# Mutating a minibinder against a Neomicrococcus N-acetyltransferase domain

The target is an N-acetyltransferase domain-containing protein from Neomicrococcus.

Target sequence: MSDDQFSVHFADHPSRFELRDGDKAIGEARFKDVEVDGQAQRIFYHTVVSEEYGGQGLAGRLAAYALQRAEAENRVVVPVCPYIKAYVAKHPEYQTNSTAAQPRHLELLNSGGK

Starting binder: HKSAATAIMEMFEDMFPELLENLRKVKNRLSIEFQFDLLKEFISSLALALDSMLTPKELREFKTSPKLQKRYKNIVKNMTKEFLEVINN

This is the structural model for those sequences.
Amino acid sequence: MSDDQFSVHFADHPSRFELRDGDKAIGEARFKDVEVDGQAQRIFYHTVVSEEYGGQGLAGRLAAYALQRAEAENRVVVPVCPYIKAYVAKHPEYQTNSTAAQPRHLELLNSGGK
Amino acid sequence: HKSAATAIMEMFEDMFPELLENLRKVKNRLSIEFQFDLLKEFISSLALALDSMLTPKELREFKTSPKLQKRYKNIVKNMTKEFLEVINN
């Protein structure tokens, strides 16, 4: 997409990739970086795009950005968010860098304050 | 009606008590607040899927279109499957 209107940026508190319309935040993919069994993992647990921006493929663009960033940063994706999980299921190129959410991942999100 | 949220609320009113009870049975060691967070994320994910696959016009018209009803039902079924896989492993 060559449209300069929309962009994705890292933001913190909580750690997330924020989808913006200019300077206006219109969506996000939240994540928590953890280490499990010596492996660096990125747990995606919340994805949202404002309803007024629906129907423009922006949720998919946000998901693709988030998954590409995890690969570039050598973190295995753990999809707790059902949208991200479904996105990986439909896009085989992301499946080799993804692993299923386990009870321990939910416990890490529950106890870590998200 | 132009919002995926309205379509989700129609489905959710019947499903929410059952989904919450099932979640509590398998994830009872998680805080209540986090269990609601998981349910809210399922709702958010479903809205994202619906907004990605159906236009607001289609969402308003699904009650009179068997083809749209089938697409809607498949989206809900798939997202429910993804949610259940997250919470049941």

Every structure and binding outcome here is a computed prediction, with no experiment behind it.

## Ser52 to Asp and Met53 to Phe

In the starting binder, our first parent, both residues sit on helix 2. Ser52 grazes the target's Ala59 and Tyr83, and Met53 grazes its Lys90. Are these mutations predicted to be tolerated without loss of affinity?

Yes, and predicted affinity even improves, so this candidate becomes the parent. Asp52 packs against the target's Ala59 and Tyr83, hydrogen bonding to Tyr83 and the Gly60 backbone. Phe53 settles against the target's Tyr83, Ala86, Tyr87 and Lys90. The carboxylate probably supplies a polar anchor while the ring covers a largely nonpolar patch, though their contributions cannot be separated.

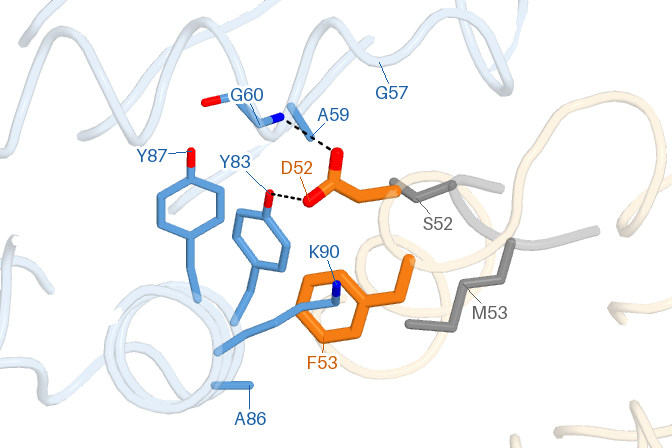
Ser52 to Asp and Met53 to Phe near the target's Gly60, Tyr83 and Tyr87, with old side chains gray, new ones orange and target residues blue. These views use one predicted model apiece and draw its polar contacts as dashes; the discussion ignores those that don't recur across predictions.

## Glu41 to Ile and Asp51 to Thr

On helix 2, Glu41 hydrogen bonds to the target's His46 and Thr47 backbone and touches its Cys81. Asp51 rests on the target's Gly54. Might this candidate be expected to bind more poorly?

Yes, much poorer binding is expected, and the parent stays. Ile41 lies against the target's Tyr45 and His46 but cannot make glutamate's hydrogen bonds, a likely cost. Thr51 forms a backbone hydrogen bond with the target's Gly55, while the binder's Phe53 loses part of its packing.

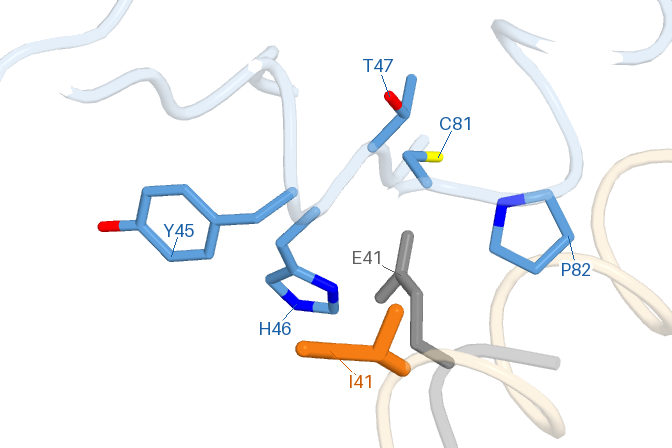
Glu41 to Ile beside the target's Tyr45, His46, Thr47 and Cys81.

## Met15 to Ile and Phe42 to Met

Met15, on helix 1, has no steady target contact, while Phe42, on helix 2, packs against the target's Pro82. Is this pair predicted to strengthen or weaken binding?

It is predicted to weaken it sharply and is dropped. Ile15 makes no steady contact either, and Met42 still meets the target's Pro82, so the contacts leave the loss unexplained.

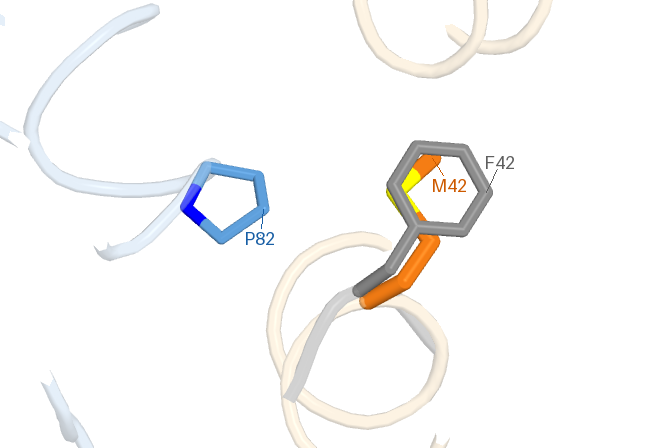
Phe42 to Met beside the target's Pro82.

## Met15 to Ile and Ile87 to Val

The same mutation of Met15 now comes with one at Ile87, a helix 4 residue that only brushes the target's Leu106. Does predicted affinity survive?

Yes, it improves greatly, making this the new parent. Val87 has no steady contact, but helix 1 engages: Ile15 packs against the target's Lys85, Met11 against its Ala86 and Lys90, and Phe12 against its Pro82. The binder's Met79, on helix 4, leaves that patch. The gain plausibly comes from this altered pose, which Ile15 did not produce with its previous partner.

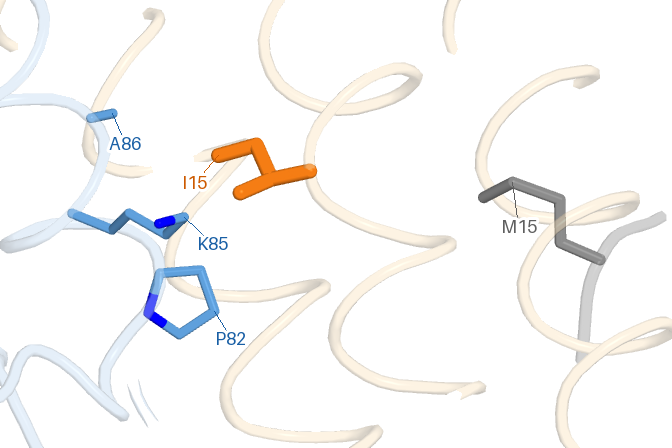
Met15 to Ile near the target's Pro82, Lys85 and Ala86, with the old binder laid onto the new pose.

## Ser45 to Lys and Asp52 to Tyr

Ser45, on helix 2, touches the target's Pro82 and hydrogen bonds to its Tyr83 backbone. Asp52 bonds to the target's Gly60 and Tyr83. Should we expect poorer binding?

Yes, far poorer binding is predicted, so neither mutation is kept. Lys45 bonds to the target's Thr47 backbone instead, and Tyr52 lies against its Val49, Gly54 and Ala59. All three original hydrogen bonds disappear, and the binder's Leu48 loses some packing. These sites probably suit short polar side chains.

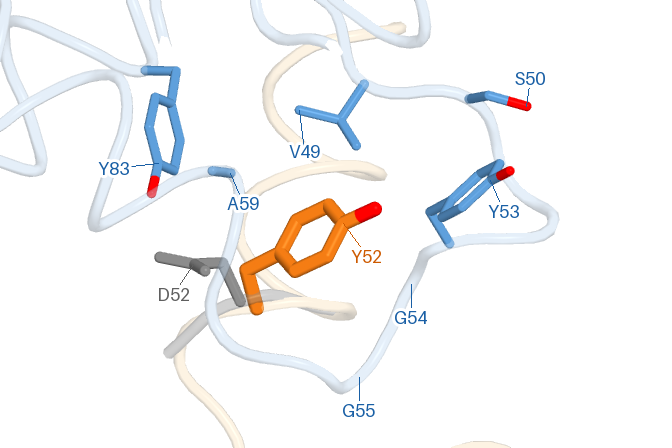
Asp52 to Tyr among the target's Val49, Gly54, Ala59 and Tyr83.

## Ile15 to Asn and Asn22 to Lys

On helix 1, Ile15 touches the target's Lys85, while Asn22 bonds to its Ala101 backbone and packs against its Gln102 and Pro103. Does predicted binding strengthen or weaken?

It weakens greatly, and the parent stands. Neither new residue holds a contact, and the binder's Met11 and Phe12 lose packing as its Met79 returns to the target. Removing a hydrophobic side chain and adding a charge may together unseat helix 1.

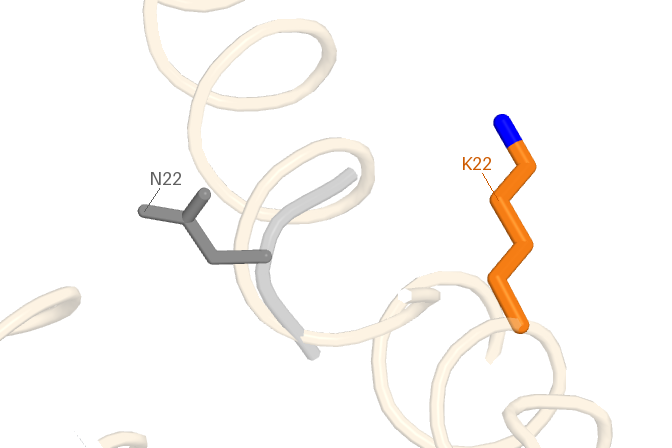
Asn22 to Lys, with the old binder laid onto the new pose and no target residue close enough to draw.

## Phe42 to Tyr and Asp51 to Glu

Phe42 leans on the target's Pro82, and Asp51 touches its Gly54 and bonds to its Gly55 backbone. Are these mutations tolerated in the model?

Yes, with predicted affinity about unchanged, so the parent remains. Tyr42 keeps the proline contact and Glu51 keeps the hydrogen bond, as befits conservative substitutions.

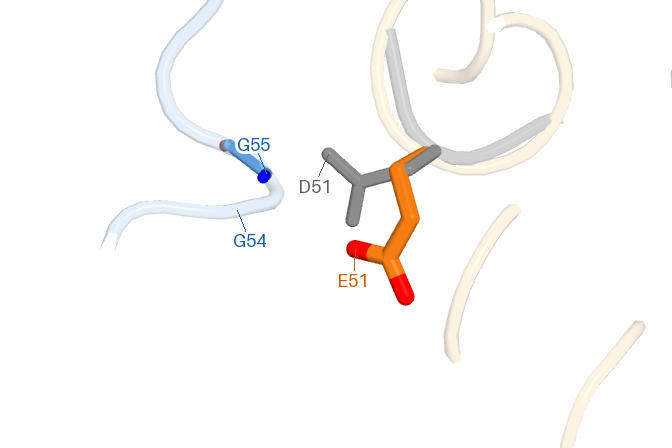
Asp51 to Glu beside the target's Gly54 and Gly55.

## Met11 to Leu and Phe34 to Thr

Met11 packs against the target's Ala86 and Lys90. Phe34, on helix 2, covers its Leu106, Leu109 and Asn110. Might binding be expected to suffer?

Yes, it is predicted to suffer badly, and the candidate is set aside. Thr34 hydrogen bonds to the target's Asn110 but gives up both leucines, probably being too small and polar to cover them. Leu11 holds no contact, and the binder's Phe12 and Ile15 also let go.

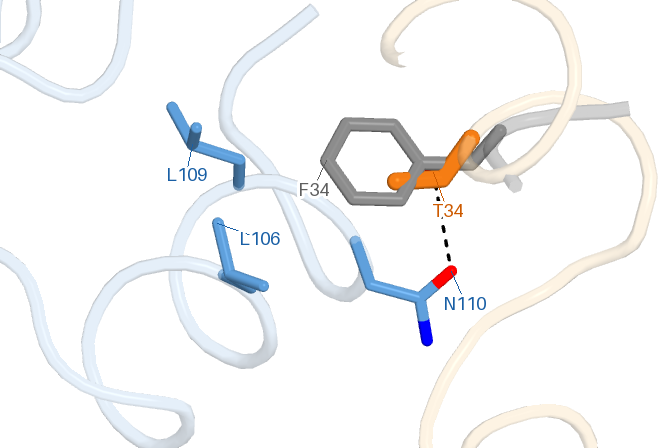
Phe34 to Thr facing the target's Leu106, Leu109 and Asn110.

## Ser31 to Asn and Leu38 to Gln

Ser31, in the loop before helix 2, makes two hydrogen bonds to the target's Asn110, one involving backbone. Leu38, on helix 2, packs against the target's Leu106. Which way is binding predicted to move?

Predicted binding falls steeply, leaving the parent in place. Asn31 retains only one bond, Gln38 merely skims the target's Val80 and Leu106, and the binder's Met11 and Phe12 lose packing. A polar amide is probably a poor partner for leucine, though either mutation could be responsible.

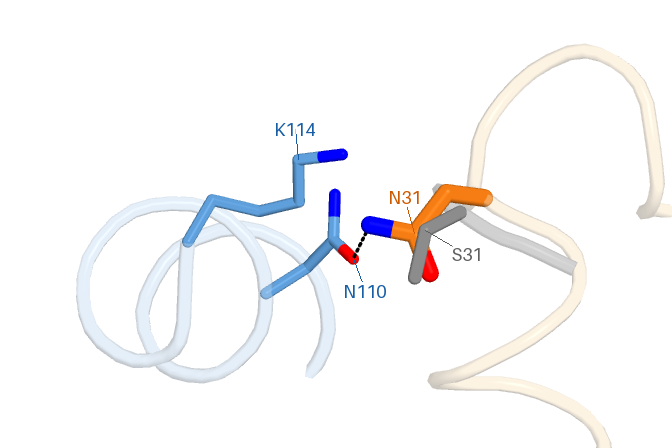
Ser31 to Asn near the target's Asn110 and Lys114.

## Gln35 to Lys and Asp51 to Glu

Gln35, on helix 2, has no steady target contact, and Asp51 meets the target's Gly54 and Gly55. Is predicted affinity preserved?

Yes, it stays about level, and the parent is retained. Lys35 remains clear of the target, and Glu51 again bonds to the target's Gly55 backbone, suggesting that either acid serves here.

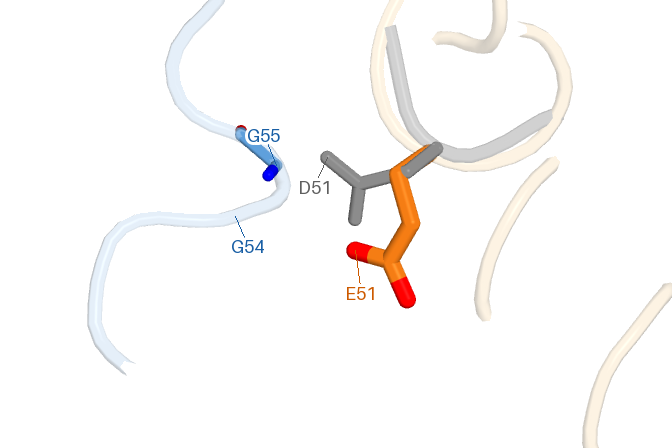
Asp51 to Glu next to the target's Gly54 and Gly55.

## Leu19 to Phe and Ile75 to Thr

Neither Leu19, on helix 1, nor Ile75, on helix 4, steadily touches the target. Would this candidate be expected to bind less well?

No, predicted binding is similar, and the parent carries on. Both replacements also stay off the interface, which likely explains the indifference.

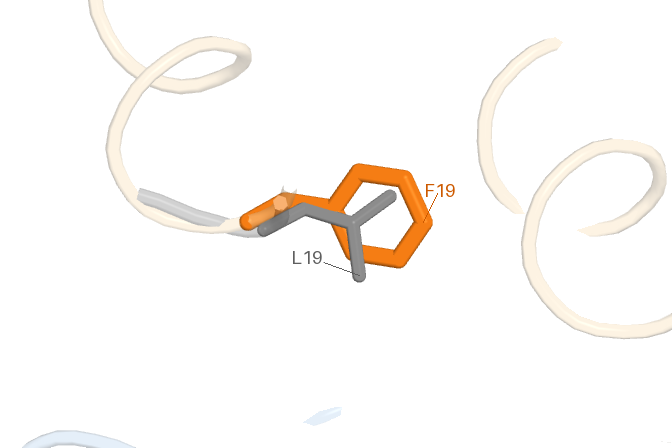
Leu19 to Phe, with no target residue near enough to draw.

## Asn28 to Asp and Phe42 to Gln

Asn28 sits in a loop without steady target contact, while Phe42 meets the target's Pro82. Is binding predicted to tighten or loosen?

Neither, as predicted binding holds about steady, and the parent is unchanged. Asp28 finds no partner, and Gln42 still packs against the proline, so an aromatic ring seems unnecessary there.

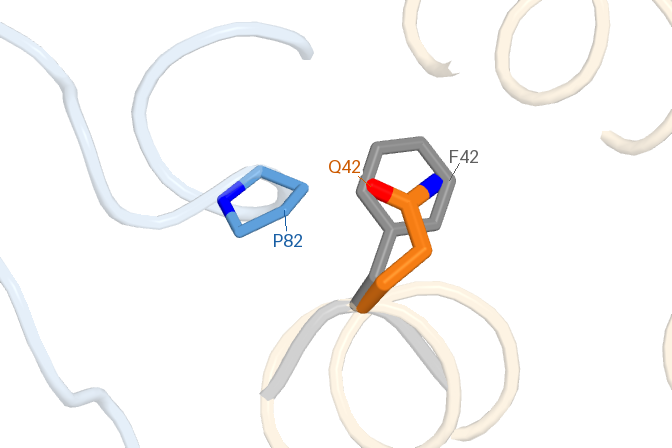
Phe42 to Gln beside the target's Pro82.

## Met11 to Glu and Arg29 to Lys

Met11 rests on the target's Ala86 and Lys90, and the loop residue Arg29 forms a salt bridge with its Glu107. Can both be replaced without a predicted loss of affinity?

No, much predicted affinity is lost, and the pair is discarded. Lys29 trades the salt bridge for a backbone hydrogen bond to the target's Asn110. Glu11 makes no steady contact, and the binder's Phe12 and Ile15 detach. Leu11 came with the same retreat, hinting that methionine's flexible, nonpolar chain helps seat helix 1.

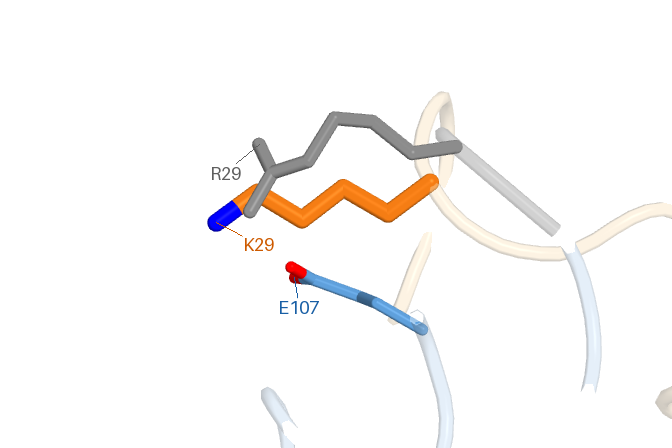
Arg29 to Lys near the target's Glu107.

## Asn22 to Met and Phe42 to Trp

Asn22 bonds to the target's Ala101 backbone and touches its Gln102 and Pro103, while Phe42 contacts its Pro82. Is poorer binding to be expected?

No, the prediction is about the same, so the parent stays. Trp42 keeps the proline contact. Met22 loses the hydrogen bond but packs against the target's Ala101, Gln102, Pro103 and Leu106, which may compensate.

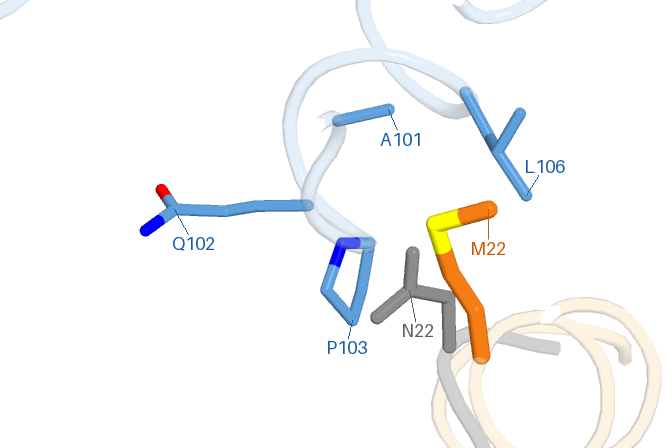
Asn22 to Met among the target's Ala101, Gln102, Pro103 and Leu106.

## Leu30 to Val and Phe42 to Lys

The loop residue Leu30 packs against the target's Leu106, Glu107 and Asn110, and Phe42 against its Pro82. Do these mutations strengthen or weaken predicted binding?

They weaken it drastically and are not kept. The complex cannot be modelled with confidence, so any reason is tentative: valine may be too short for its patch, or lysine may bury a charge beside the proline.

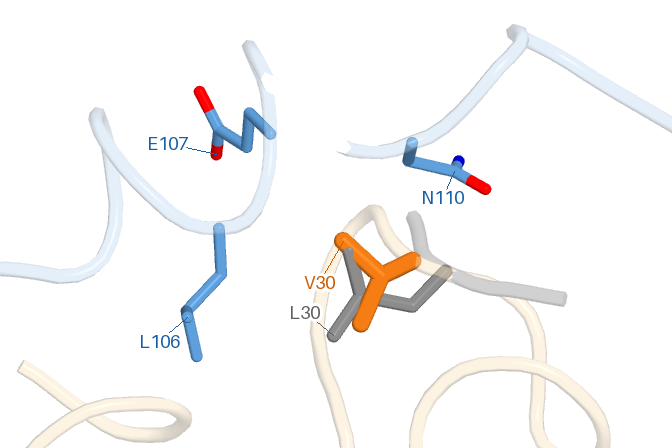
Leu30 to Val near the target's Leu106, Glu107 and Asn110.

## Asp37 to Tyr and Leu59 to Arg

Asp37, on helix 2, has no steady target contact, and Leu59, on helix 3, grazes the target's Gly55. Does the model tolerate these mutations?

Yes, predicted affinity is essentially unchanged, and the parent remains. Tyr37 hydrogen bonds to the target's Tyr45 backbone and Arg59 packs against its Gly55. These additions may be too exposed to matter.

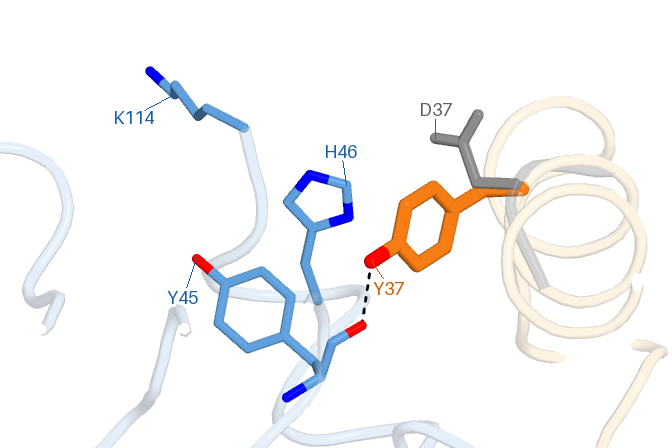
Asp37 to Tyr near the target's Tyr45, His46 and Lys114.

## Leu23 to Val and Leu59 to Trp

Leu23, on helix 1, lightly touches the target's Leu106, as Leu59 does its Gly55. Might this candidate be predicted to bind worse?

No, similar binding is expected, and the parent is kept. Val23 still only brushes the leucine and Trp59 has no steady contact, so both positions appear peripheral.

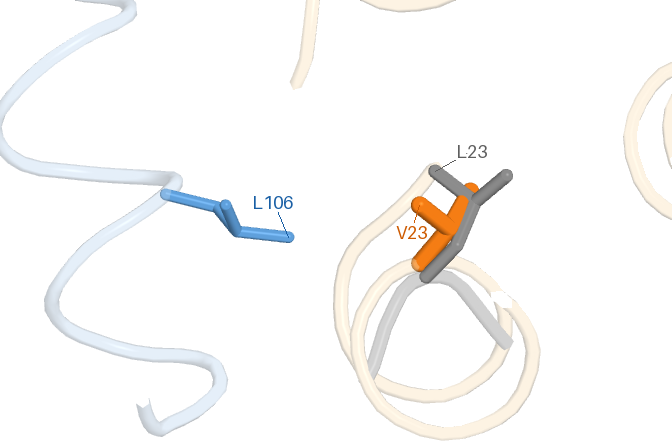
Leu23 to Val near the target's Leu106.

## Phe12 to Val and Phe42 to Ile

Phe12 packs against the target's Pro82 and Ala86, and Phe42 shares the proline. Is binding predicted to strengthen or weaken?

Neither, since predicted binding stays about the same, and the parent holds. Val12 loses its contacts, but Ile42 keeps the proline and the binder's Ile15 reaches the target's Ala86, perhaps making up the difference.

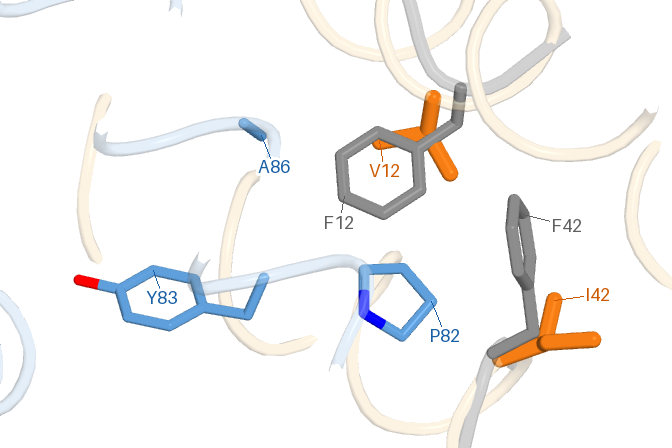
Phe12 to Val and Phe42 to Ile near the target's Pro82, Tyr83 and Ala86.

## What this target wants from a binder

The best design carries Met15 to Ile, Ser52 to Asp, Met53 to Phe and Ile87 to Val. It has a confidently modelled interface and is predicted to bind far better than the starting binder.

Final binder: HKSAATAIMEMFEDIFPELLENLRKVKNRLSIEFQFDLLKEFISSLALALDDFLTPKELREFKTSPKLQKRYKNIVKNMTKEFLEVVNN

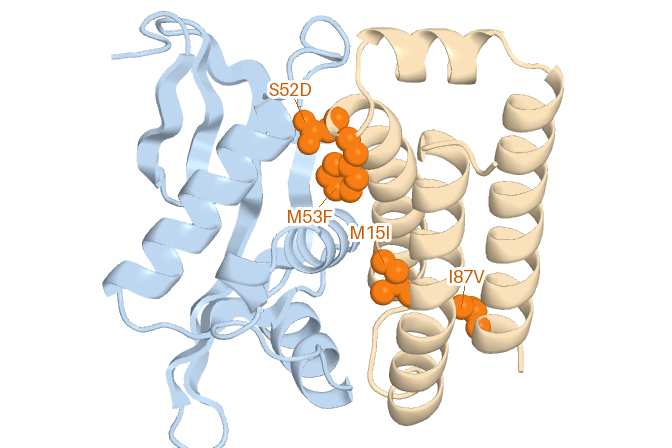
The final complex, with the target pale blue, the binder pale orange and side chains that differ from the start as orange spheres.

Because mutations came in pairs, preferences at single positions are inferences. Along the binder's helix 2, the predictions favor Glu41, Ser45 and Asp52 as hydrogen bonding partners for the target's His46, Thr47, Gly60 and Tyr83. Beside them belong hydrophobic Leu48 and aromatic Phe53, flanking the target's Tyr83.

Around the target's Leu106, they favor substantial hydrophobic side chains at binder positions 30, 34 and 38, edged by Arg29 pairing with the target's Glu107 and Ser31 bonding to its Asn110. They also favor seating helix 1, with Met11 and Ile15 against the target's Ala86, Lys90 and Lys85.

There is latitude elsewhere. Binder position 51 accepts either acid and position 22 accepts Met. Position 42 accepts Tyr, Trp, Gln or Ile, although candidates with Met or Lys there fare badly. The predictions argue against bulky residues at 45 and 52, removing the hydrogen bonds at 41, shrinking the hydrophobic side chains around the target's Leu106, and putting polar residues at 11, 15 or 38.